The target is bL25, a protein of the large ribosomal subunit, from Paenibacillus; the sequence used here may be just one domain of it. Its binding site spread across several strands, the loops beside them and a short helical stretch, mixing charged side chains with a few aromatic and aliphatic ones.

Target sequence: MALALQAERRVTETKGQLRQLRANGKVPGIVYGNGEENVPIVVDEKKLHPILAYHADSIVELDIPGIGTKQVRIESVQRDCLVGKCEHIDFRLVRGEADAGSKEAAEAEVDAARLEASAATES

The binder was a nanobody of 121 residues, with this starting sequence: QVQLQESGGGLVQAGGSLRLSCAASGRNIDIHMTGWYRQAPGKERELVATITSSGFIDYADSVRGRFTIARDNAKNTVYLQMNSLNPEDTAVYYCNAFVFDDDLGDDYMYWGQGTQVTVSS

Folding the sequences together gives this model.
């Protein structure tokens, strides 16, 4: 089943931008993964809502004008604590055909204790 | 407002190791994700590694298995451990942070000034 969602690129250095986007029925987000540079985006809240409600673990075809269509999964959702409204959404790029339904984040955990041990050795 | 300070760069022999640090300071230091990028002379800037606040980690294929990114939340510092360095890793390394400011409803992308890494053959 094809789950499609249109997104638009956005800038991230303008004060007050996210509040205006949310007031206009948009949800800010970011796309990352697959060794690619991060892309700040915005999507329509009304179109995002059913994906969050019923298909949150599905692959989504994210259409970004100027970049093209990317296959992504929902990685993280930040919600308003009062009403559960989506405040920001992270999409992770699906890594090729080998990574459809991937558990890469669950597989690769960064342990701060390991790096702290390396830091102590260097000092 | 957040400031990023890279350190740990320098000159190293091929096959050697370096550890870069990216220390974040300022108000509202709730960092959503941190990345390391590099730019060699005459080349475009490229992603090296990313770590998110949720613990997702990504690496460019050219460094996978040799570089390790890690985060120390108590110090607001992200590290890049670079092993098995070769001359092609020579570049200016930049850290970058994506920060949410929940009080203002904004997000920001911050960049450090960069630290030079030079790998001699």
């Amino acid at each position: 089943m094809a789950l499609a969602l249109q997104a638009e690129r956005r800038v991230t250095e303008t004060k007050g931008q996210l509040r205006q986007l949310r007031a206009n029925g948009k949800v800010p987000g970011i796309v990352y993964g697959n060794g690619e540079e991060n892309v700040p985006i915005v999507v329509d809240e009304k179109k995002l809502h059913p994906i969050l409600a019923y298909h949150a673990d599905s692959i989504v075809e994210l259409d970004i004008p100027g970049i093209g269509t990317k296959q992504v999964r929902i990685e993280s959702v930040q919600r308003d604590c009062l009403v559960g409204k989506c405040e920001h959404i992270d999409f992770r790029l699906v890594r090729g055909e080998a990574d459809a339904g991937s558990k890469e984040a669950a597989e690769a955990e960064v342990d701060a204790a390991r790096l702290e041990a390396s830091a102590a050795t260097e000092s | 407002q957040v400031q990023l300070q890279e350190s740990g760069g320098g000159l190293v022999q091929a096959g050697g190791s370096l550890r870069l640090s990216c220390a974040a300071s300022g108000r509202n230091i709730d960092i959503h994700m941190t990345g390391w990028y590099r730019q060699a002379p005459g080349k475009e800037r490229e992603l090296v590694a990313t770590i998110t606040s949720s613990g997702f980690i990504d690496y460019a294929d050219s460094v996978r298995g040799r570089f390790t990114i890690a985060r120390d939340n108590a110090k607001n510092t992200v590290y890049l451990q670079m092993n098995s360095l070769n001359p092609e890793d020579t570049a200016v390394y930049y850290c970058n942070a994506f920060v949410f400011d929940d009080d203002l409803g904004d997000d920001y992308m911050y960049w450090g000034q960069g630290t030079q890494v030079t790998v001699s053959s």

Residues are numbered sequentially along each chain, not by an antibody numbering scheme. All the structures and binding effects here were computed, and none was measured. Each trial applied mutations to the running best, which at first was the starting design.

Trial 1 combined D58Y, F100Q and D107Y, and there was reason to expect far weaker binding. The binder's Asp58 had hydrogen-bonded to the backbone of the target's Asn34 and Gly35, Phe100 had rested against the target's Gln78 and His88, and Asp107 had formed a salt bridge with the target's Arg10. The variant could not be placed reliably on the target. Changing three working side chains at once was probably too much, though no single one could be blamed.

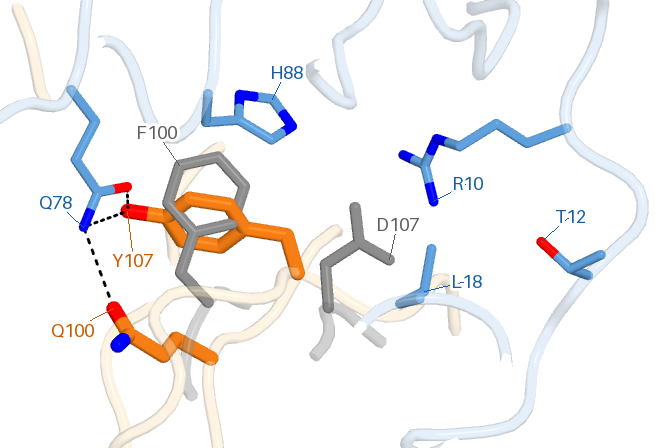
D107Y and F100Q near the target's Arg10, Thr12, Leu18, Gln78 and His88, with old side chains in gray, new ones in orange and target residues in blue. Here and below, any dashes link polar atoms that lie close in one sampled model; only those that persist from model to model count as bonds in the text.

Trial 2 brings us to G105D, in CDR3, which helped predicted binding. Glycine had only grazed the target's Leu18, Arg19 and Arg22. Aspartate formed a salt bridge with that Arg19, and its backbone hydrogen-bonded to the backbone of Leu18. Nearby, the binder's Leu104 moved its backbone hydrogen bond from the target's Arg19 to Arg22, and Met109 picked up the target's Thr12 and Pro40. An acid beside this positively charged helix plausibly helped seat the loop. The variant became the running best.

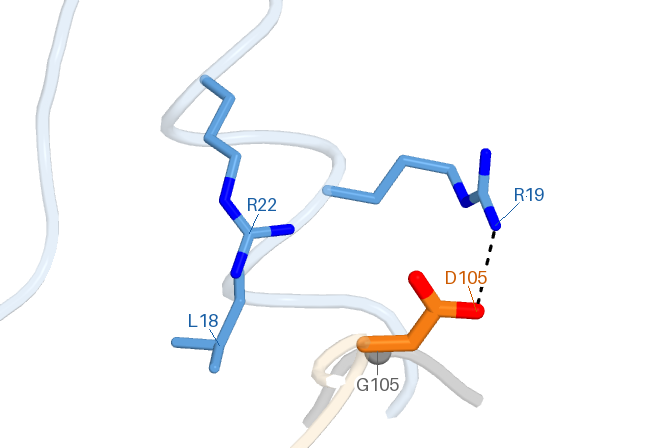
G105D beside the target's Leu18, Arg19 and Arg22.

In trial 3, given F56Y, Y59Q and M109F, predicted binding rose. In CDR2, Tyr56 kept the phenylalanine's packing on the target's Tyr32 and Arg92 and also reached Gly33 and Glu75, polar company that could suit a hydroxyl. Gln59 only brushed the target. In CDR3, Phe109 lay against the target's Thr12 and Pro40, and its backbone hydrogen bond moved from Thr12 to Glu13, which the binder's Asp107 and Tyr108 now also contacted. The credit could not be divided, and all three mutations were carried forward.

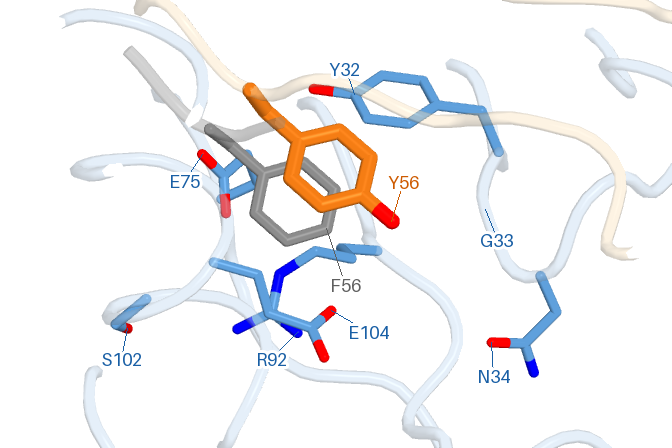
F56Y among the target's Tyr32, Gly33, Glu75 and Arg92.

Trial 4 tested S53R, F98Y and F100Y, and the variant's predicted engagement with the target faded. Position 53 made no lasting contact as either serine or arginine. Tyr98 kept its packing on the target's Ile30 and added hydrogen bonds to Arg10 and His88. Tyr100 left the target's Gln78, packed on Leu18 and His88, and hydrogen-bonded to Arg22 and Glu87. These apparent gains did not explain the loss, and the mutations were dropped.

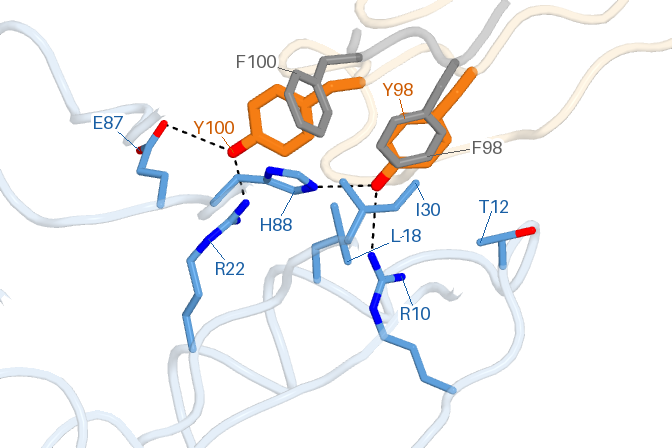
F98Y and F100Y with the target's Arg10, Leu18, Arg22, Ile30, Glu87 and His88.

Benchmarked against the running best, trial 5's variant, with H32R, S54T and I57N, ranked lower for predicted binding. The binder's His32, in CDR1, had packed on and hydrogen-bonded to the target's Asp90. Arginine might seem a natural partner for that acid, but it lay against the target's Gln78 instead, perhaps being too long for the spot. Thr54 still only skimmed the surface, and Asn57 lost the isoleucine's contact with the target's Ala108. The binder also shifted, breaking the salt bridge between its Asp61 and the target's Arg95.

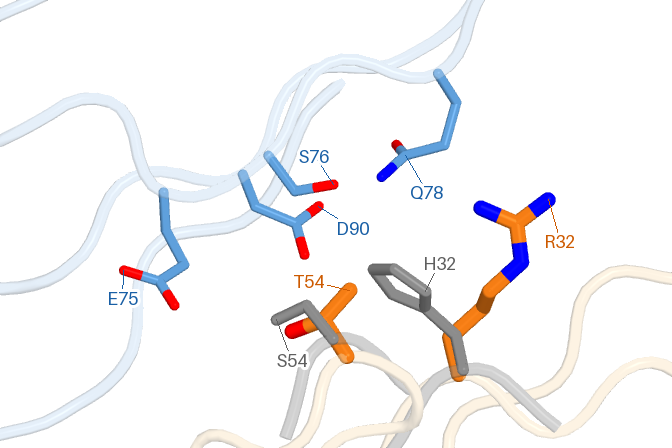
H32R and S54T near the target's Glu75, Ser76, Gln78 and Asp90.

Trial 6 introduced Y56Q, F98T and L104R, which gave reason to expect much weaker binding. No dependable model of the complex emerged. Gone were the rings that had packed on the target's Tyr32 and Ile30, along with the leucine that had rested on its Glu87. The new arginine would also have brought positive charge close to the target's Arg22. Any of these could have mattered.

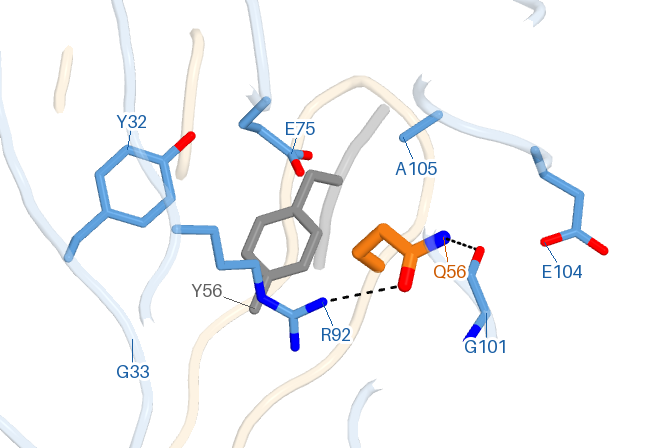
Y56Q with the target's Tyr32, Gly33, Glu75 and Arg92.

Consider trial 7, with D58S, Y108E and F109L. It badly hurt predicted binding. Ser58 preserved the aspartate's hydrogen bonds to the backbone of the target's Asn34 and Gly35, so the visible damage lay mostly in CDR3. Glu108 lost the tyrosine's packing on the target's Glu13, possibly through repulsion between like charges. Leu109 hardly reached the target's Thr12 and no longer covered Pro40. The binder moved, and its Leu104 lost the hydrogen bond to the target's Arg22.

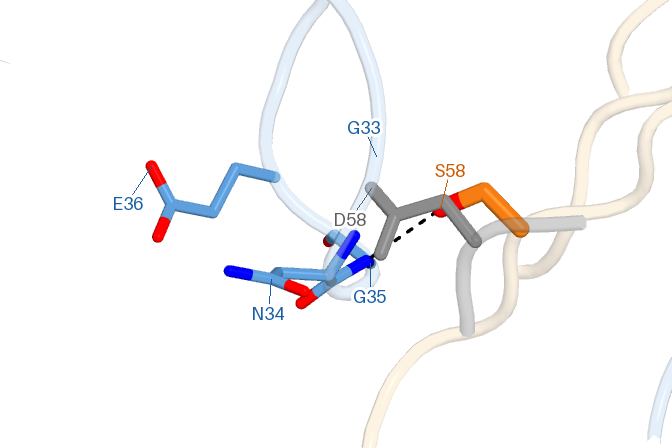
D58S beside the target's Gly33, Asn34, Gly35 and Glu36.

In trial 8, with L104T alone, predicted binding dropped. Leucine had packed on the target's Glu87 while its backbone hydrogen-bonded to Arg22, and threonine held neither contact. A shorter side chain that branches close to the backbone may have both lacked the reach and altered the shape of the loop. The running best kept Leu104.

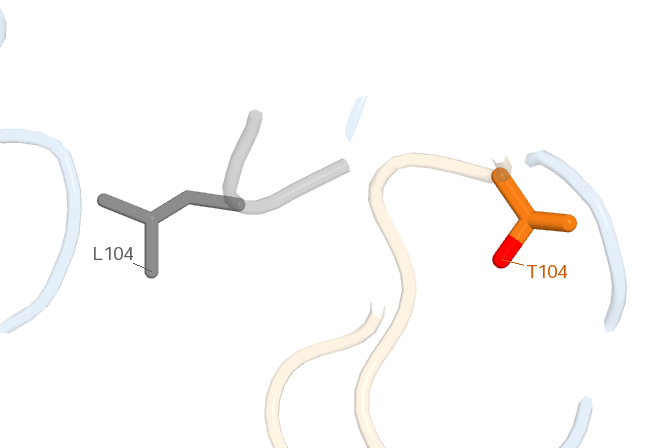
L104T, with the old binder laid onto the new pose and no target residue close enough to be drawn.

Trial 9 brought S54Y, Y56F and L104V, and the modelled engagement fell away sharply. Tyr54 made new hydrogen bonds to the target's Tyr32 and Asp90 and packed on Glu75 and Ser76. However, Phe56 gave up the target's Gly33 and Glu75, Val104 lost Arg22 and Glu87, and the binder shifted. Valine has the same shape as threonine, so its lost contacts fitted the idea that position 104 needed leucine's longer reach.

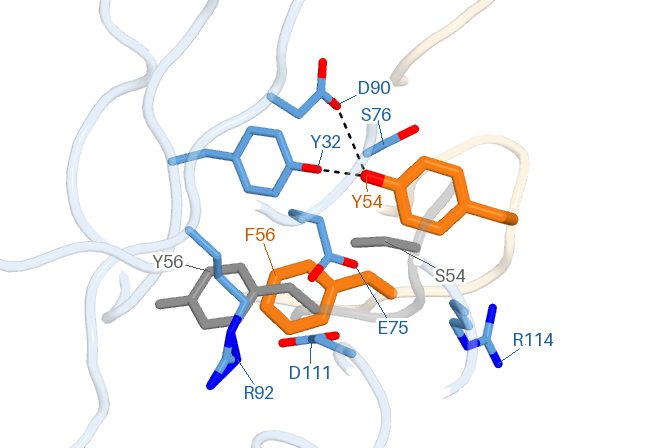
Y56F and S54Y near the target's Tyr32, Glu75, Ser76, Asp90 and Arg92.

Set against the running best, trial 10's F100Y ranked far lower for predicted binding. The tyrosine still packed on the target's His88 and even hydrogen-bonded to it, but it left Gln78, and the binder's Phe109 lost its backbone hydrogen bond to the target's Glu13. Accommodating the hydroxyl may have disturbed CDR3, although the contacts only partly explained so large a drop. Because this mutation came alone, it also became the chief suspect for trial 4.

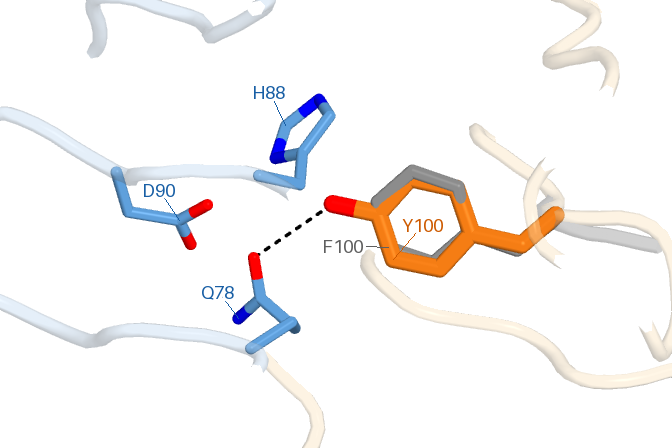
F100Y with the target's Gln78, His88 and Asp90.

For trial 11's H32Q, M33H and D107Q, there was reason to expect far weaker binding. The variant found no trustworthy position on the target. In CDR1, it replaced the histidine bonded to the target's Asp90 and the methionine packed on its Tyr32. In CDR3, neutral glutamine could not reproduce Asp107's salt bridge to the target's Arg10. As in trial 1, the loss of that charge was a plausible cause, but it was not isolated.

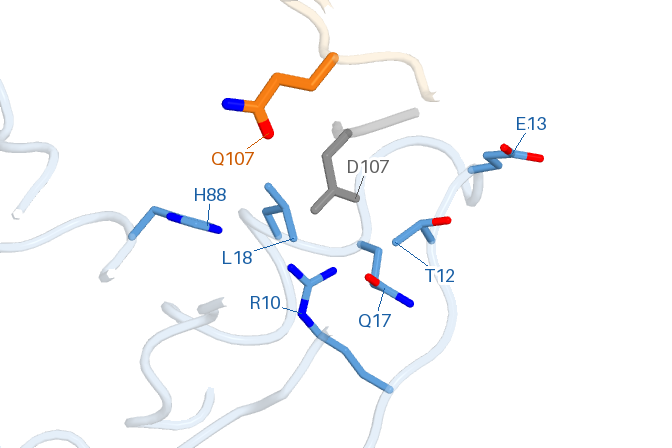
D107Q laid onto the earlier design's pose, near the target's Arg10, Thr12, Glu13 and Leu18.

Let's look at trial 12 and F109A, which greatly hurt predicted binding. Phenylalanine had packed on the target's Thr12 and Pro40, with its backbone bonded to Glu13, whereas alanine made only glancing contact with Glu13. The binder's framework Tyr37 also lost a hydrogen bond to the target's Asn38. Together with the leucine of trial 7, this suggested that the position needed enough reach to span Thr12 and Pro40, as methionine and phenylalanine both had.

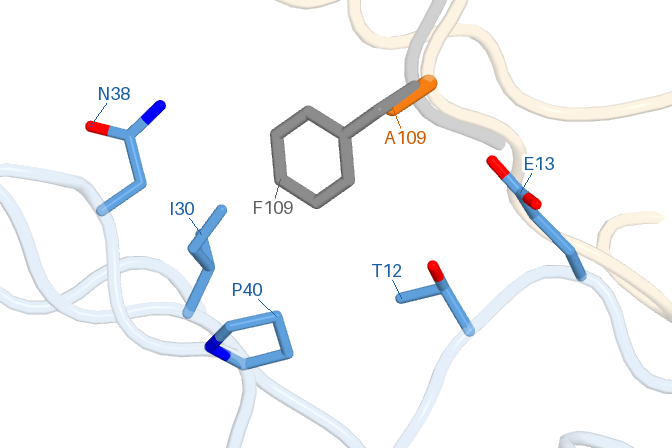
F109A with the target's Thr12, Glu13, Ile30, Asn38 and Pro40.

In trial 13, given G55Y, D58N and Y108V, computed binding declined. Tyr55 added little beyond a light touch on the target's Val110. Asn58 kept the hydrogen bond to the target's Gly35 but traded Asn34 for Glu36 and Asn38. Val108 lost the packing on the target's Glu13, as glutamate had, so size may have mattered there regardless of charge. The binder shifted, and its Asp106 and Asp107 came away from the target's Lys15 and Thr12, respectively.

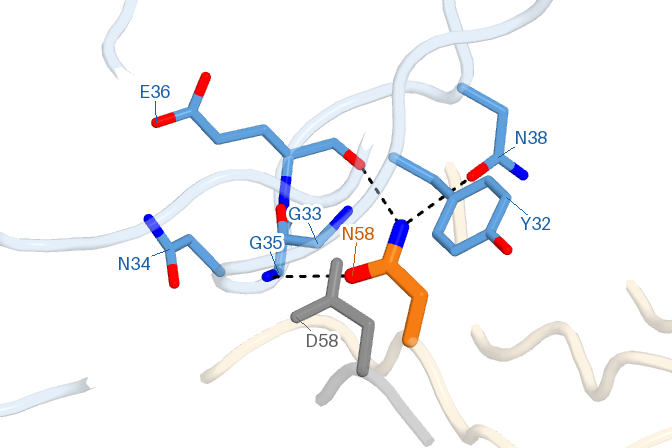
D58N beside the target's Gly33, Asn34, Gly35, Glu36 and Asn38.

Trial 14 combined I29Y, M33L and F98Y, and the predicted engagement intensified. Position 29 stayed clear of the target. Leu33 kept the methionine's packing on the target's Tyr32 and added Asn38, which the binder's Phe109 now touched too. Tyr98 repeated what it had done in trial 4, packing on the target's Ile30 and His88 while hydrogen-bonding to Arg10 and His88, this time with Phe100 left in place. A ring tipped with a hydroxyl seemed well matched to a greasy spot with a polar rim, though its share of the gain was unknown. This variant became the running best.

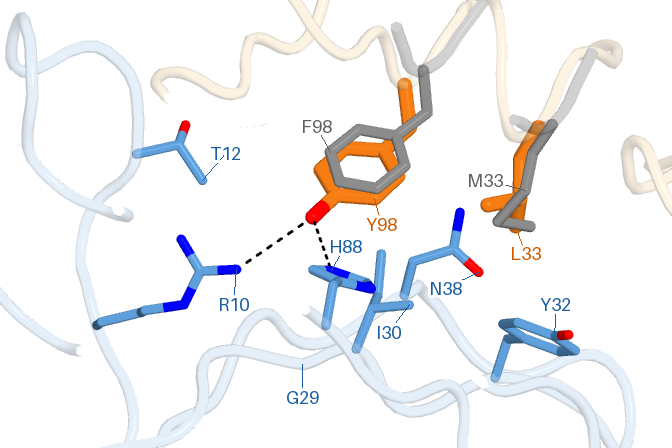
F98Y and M33L with the target's Arg10, Ile30, Tyr32, Asn38 and His88.

Compared with that running best, trial 15's I57T, F100Y and L104T ranked far lower for predicted binding. Position 57 remained marginal. Tyr100 spread onto the target's Leu18 and Gln78 and hydrogen-bonded to Arg22, while Thr104 lost Glu87 and moved its backbone bond from Arg22 to Arg19. As the binder shifted, its Tyr98 lost the hydrogen bond to the target's Arg10, and Asp105 lost the one to Leu18. Both CDR3 mutations had already been unfavorable on their own.

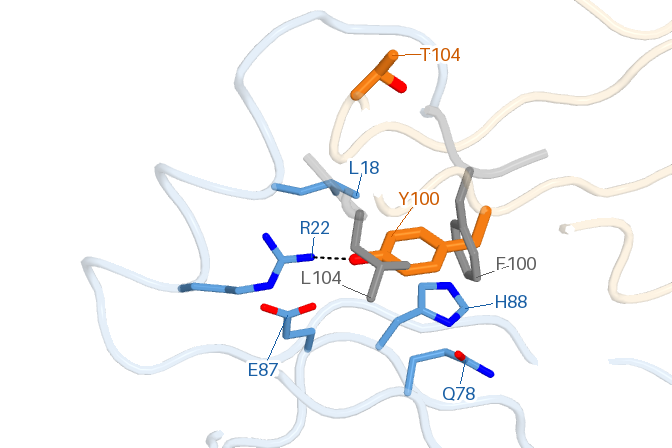
F100Y and L104T near the target's Leu18, Arg22, Gln78, Glu87 and His88.

Trial 16 tried I57T, D58S and F100Y, and there was reason to expect weaker binding. Thr57 again scarcely met the target, and Ser58 kept a hydrogen bond to the target's Gly35 but not to Asn34. Tyr100 bonded to the target's Arg22, while the binder's Leu104 lost its own bond to that arginine and Tyr98 lost the target's Arg10. The binder shifted, and new hydrogen bonds from its Thr52 and Ser54 to the target's Glu75 apparently did not make up the difference.

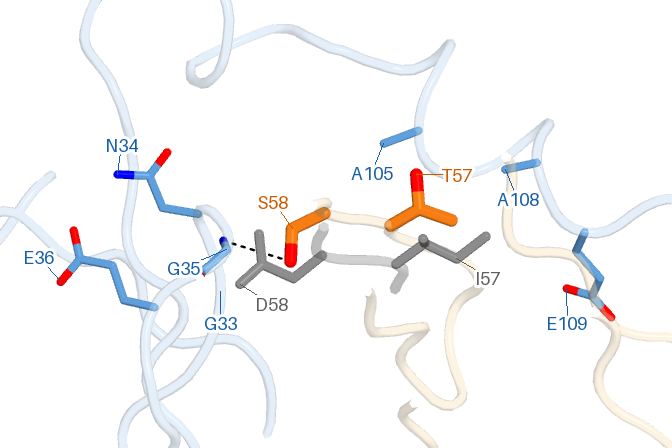
D58S and I57T with the target's Gly33, Asn34, Gly35 and Ala108.

Turn to trial 17, with S54G, D58S and F100Y. It severely hurt predicted binding. Gly54 gave up a faint contact with the target's Glu75, and Ser58 kept the aspartate's contacts. Tyr100 once more reached the target's Arg22, and in the shifted complex the binder's Tyr98, Leu104 and Asp105 lost their hydrogen bonds to the target's Arg10, Arg22 and Leu18, respectively. The recurring pattern suggested that tyrosine at position 100 made its new contacts at the expense of the rest of CDR3.

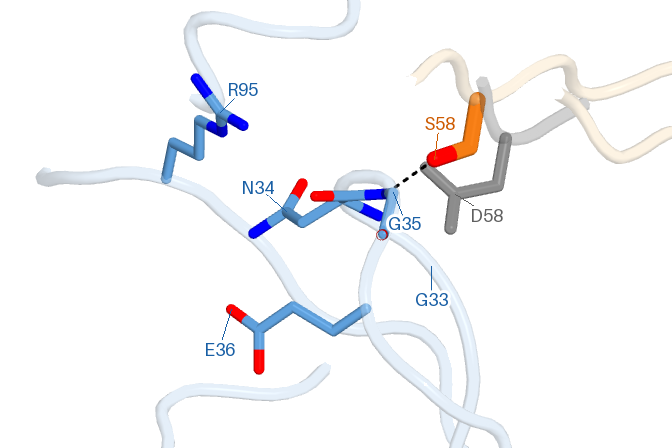
D58S near the target's Gly33, Asn34, Gly35, Glu36 and Arg95.

The best design overall was the one from trial 14, carrying I29Y, M33L, F56Y, Y59Q, F98Y, G105D and M109F. Its predicted binding was far better than the starting design's, and its interface was modelled with confidence.

Final sequence: QVQLQESGGGLVQAGGSLRLSCAASGRNYDIHLTGWYRQAPGKERELVATITSSGYIDQADSVRGRFTIARDNAKNTVYLQMNSLNPEDTAVYYCNAYVFDDDLDDDYFYWGQGTQVTVSS

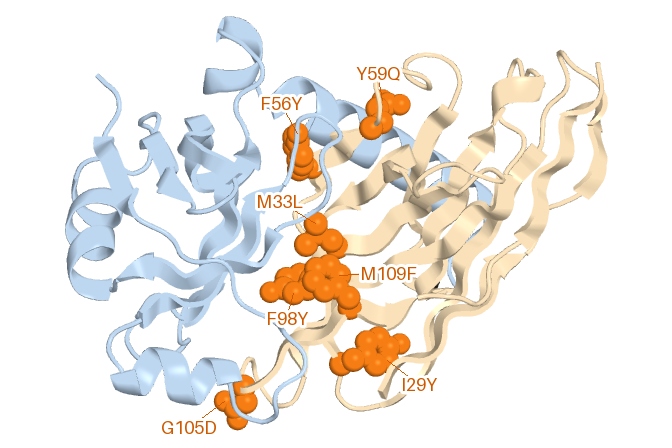
The whole final complex, with the target in pale blue, the binder in pale orange and the side chains that differ from the start as orange spheres.

For this target, the predictions favored a CDR3 that paired acids with large nonpolar or aromatic side chains. Asp105 and Asp107 matched the target's Arg19 and Arg10. Phe100 sat on the target's His88, Leu104 reached its Glu87, and Phe109 covered its Thr12, Ile30, Asn38 and Pro40. Single mutations gave the clearest support for positions 100, 104, 105 and 109. Tyr98, bridging the target's Ile30, Arg10 and His88, and Tyr108, against its Glu13, were supported only by combined changes.

With the same caveat, the predictions favored Leu33 and Tyr56 packed around the target's Tyr32, His32 at the target's Asp90, and Asp58 bonded to the backbone of the target's Asn34 and Gly35. They argued against a hydroxyl on the ring at position 100, short side chains at 104 and 109, and probably any loss of the charge at 107 or the ring at 108. An added hydrogen bond was no guarantee of better predicted binding, especially when the rest of CDR3 lost contacts along the way.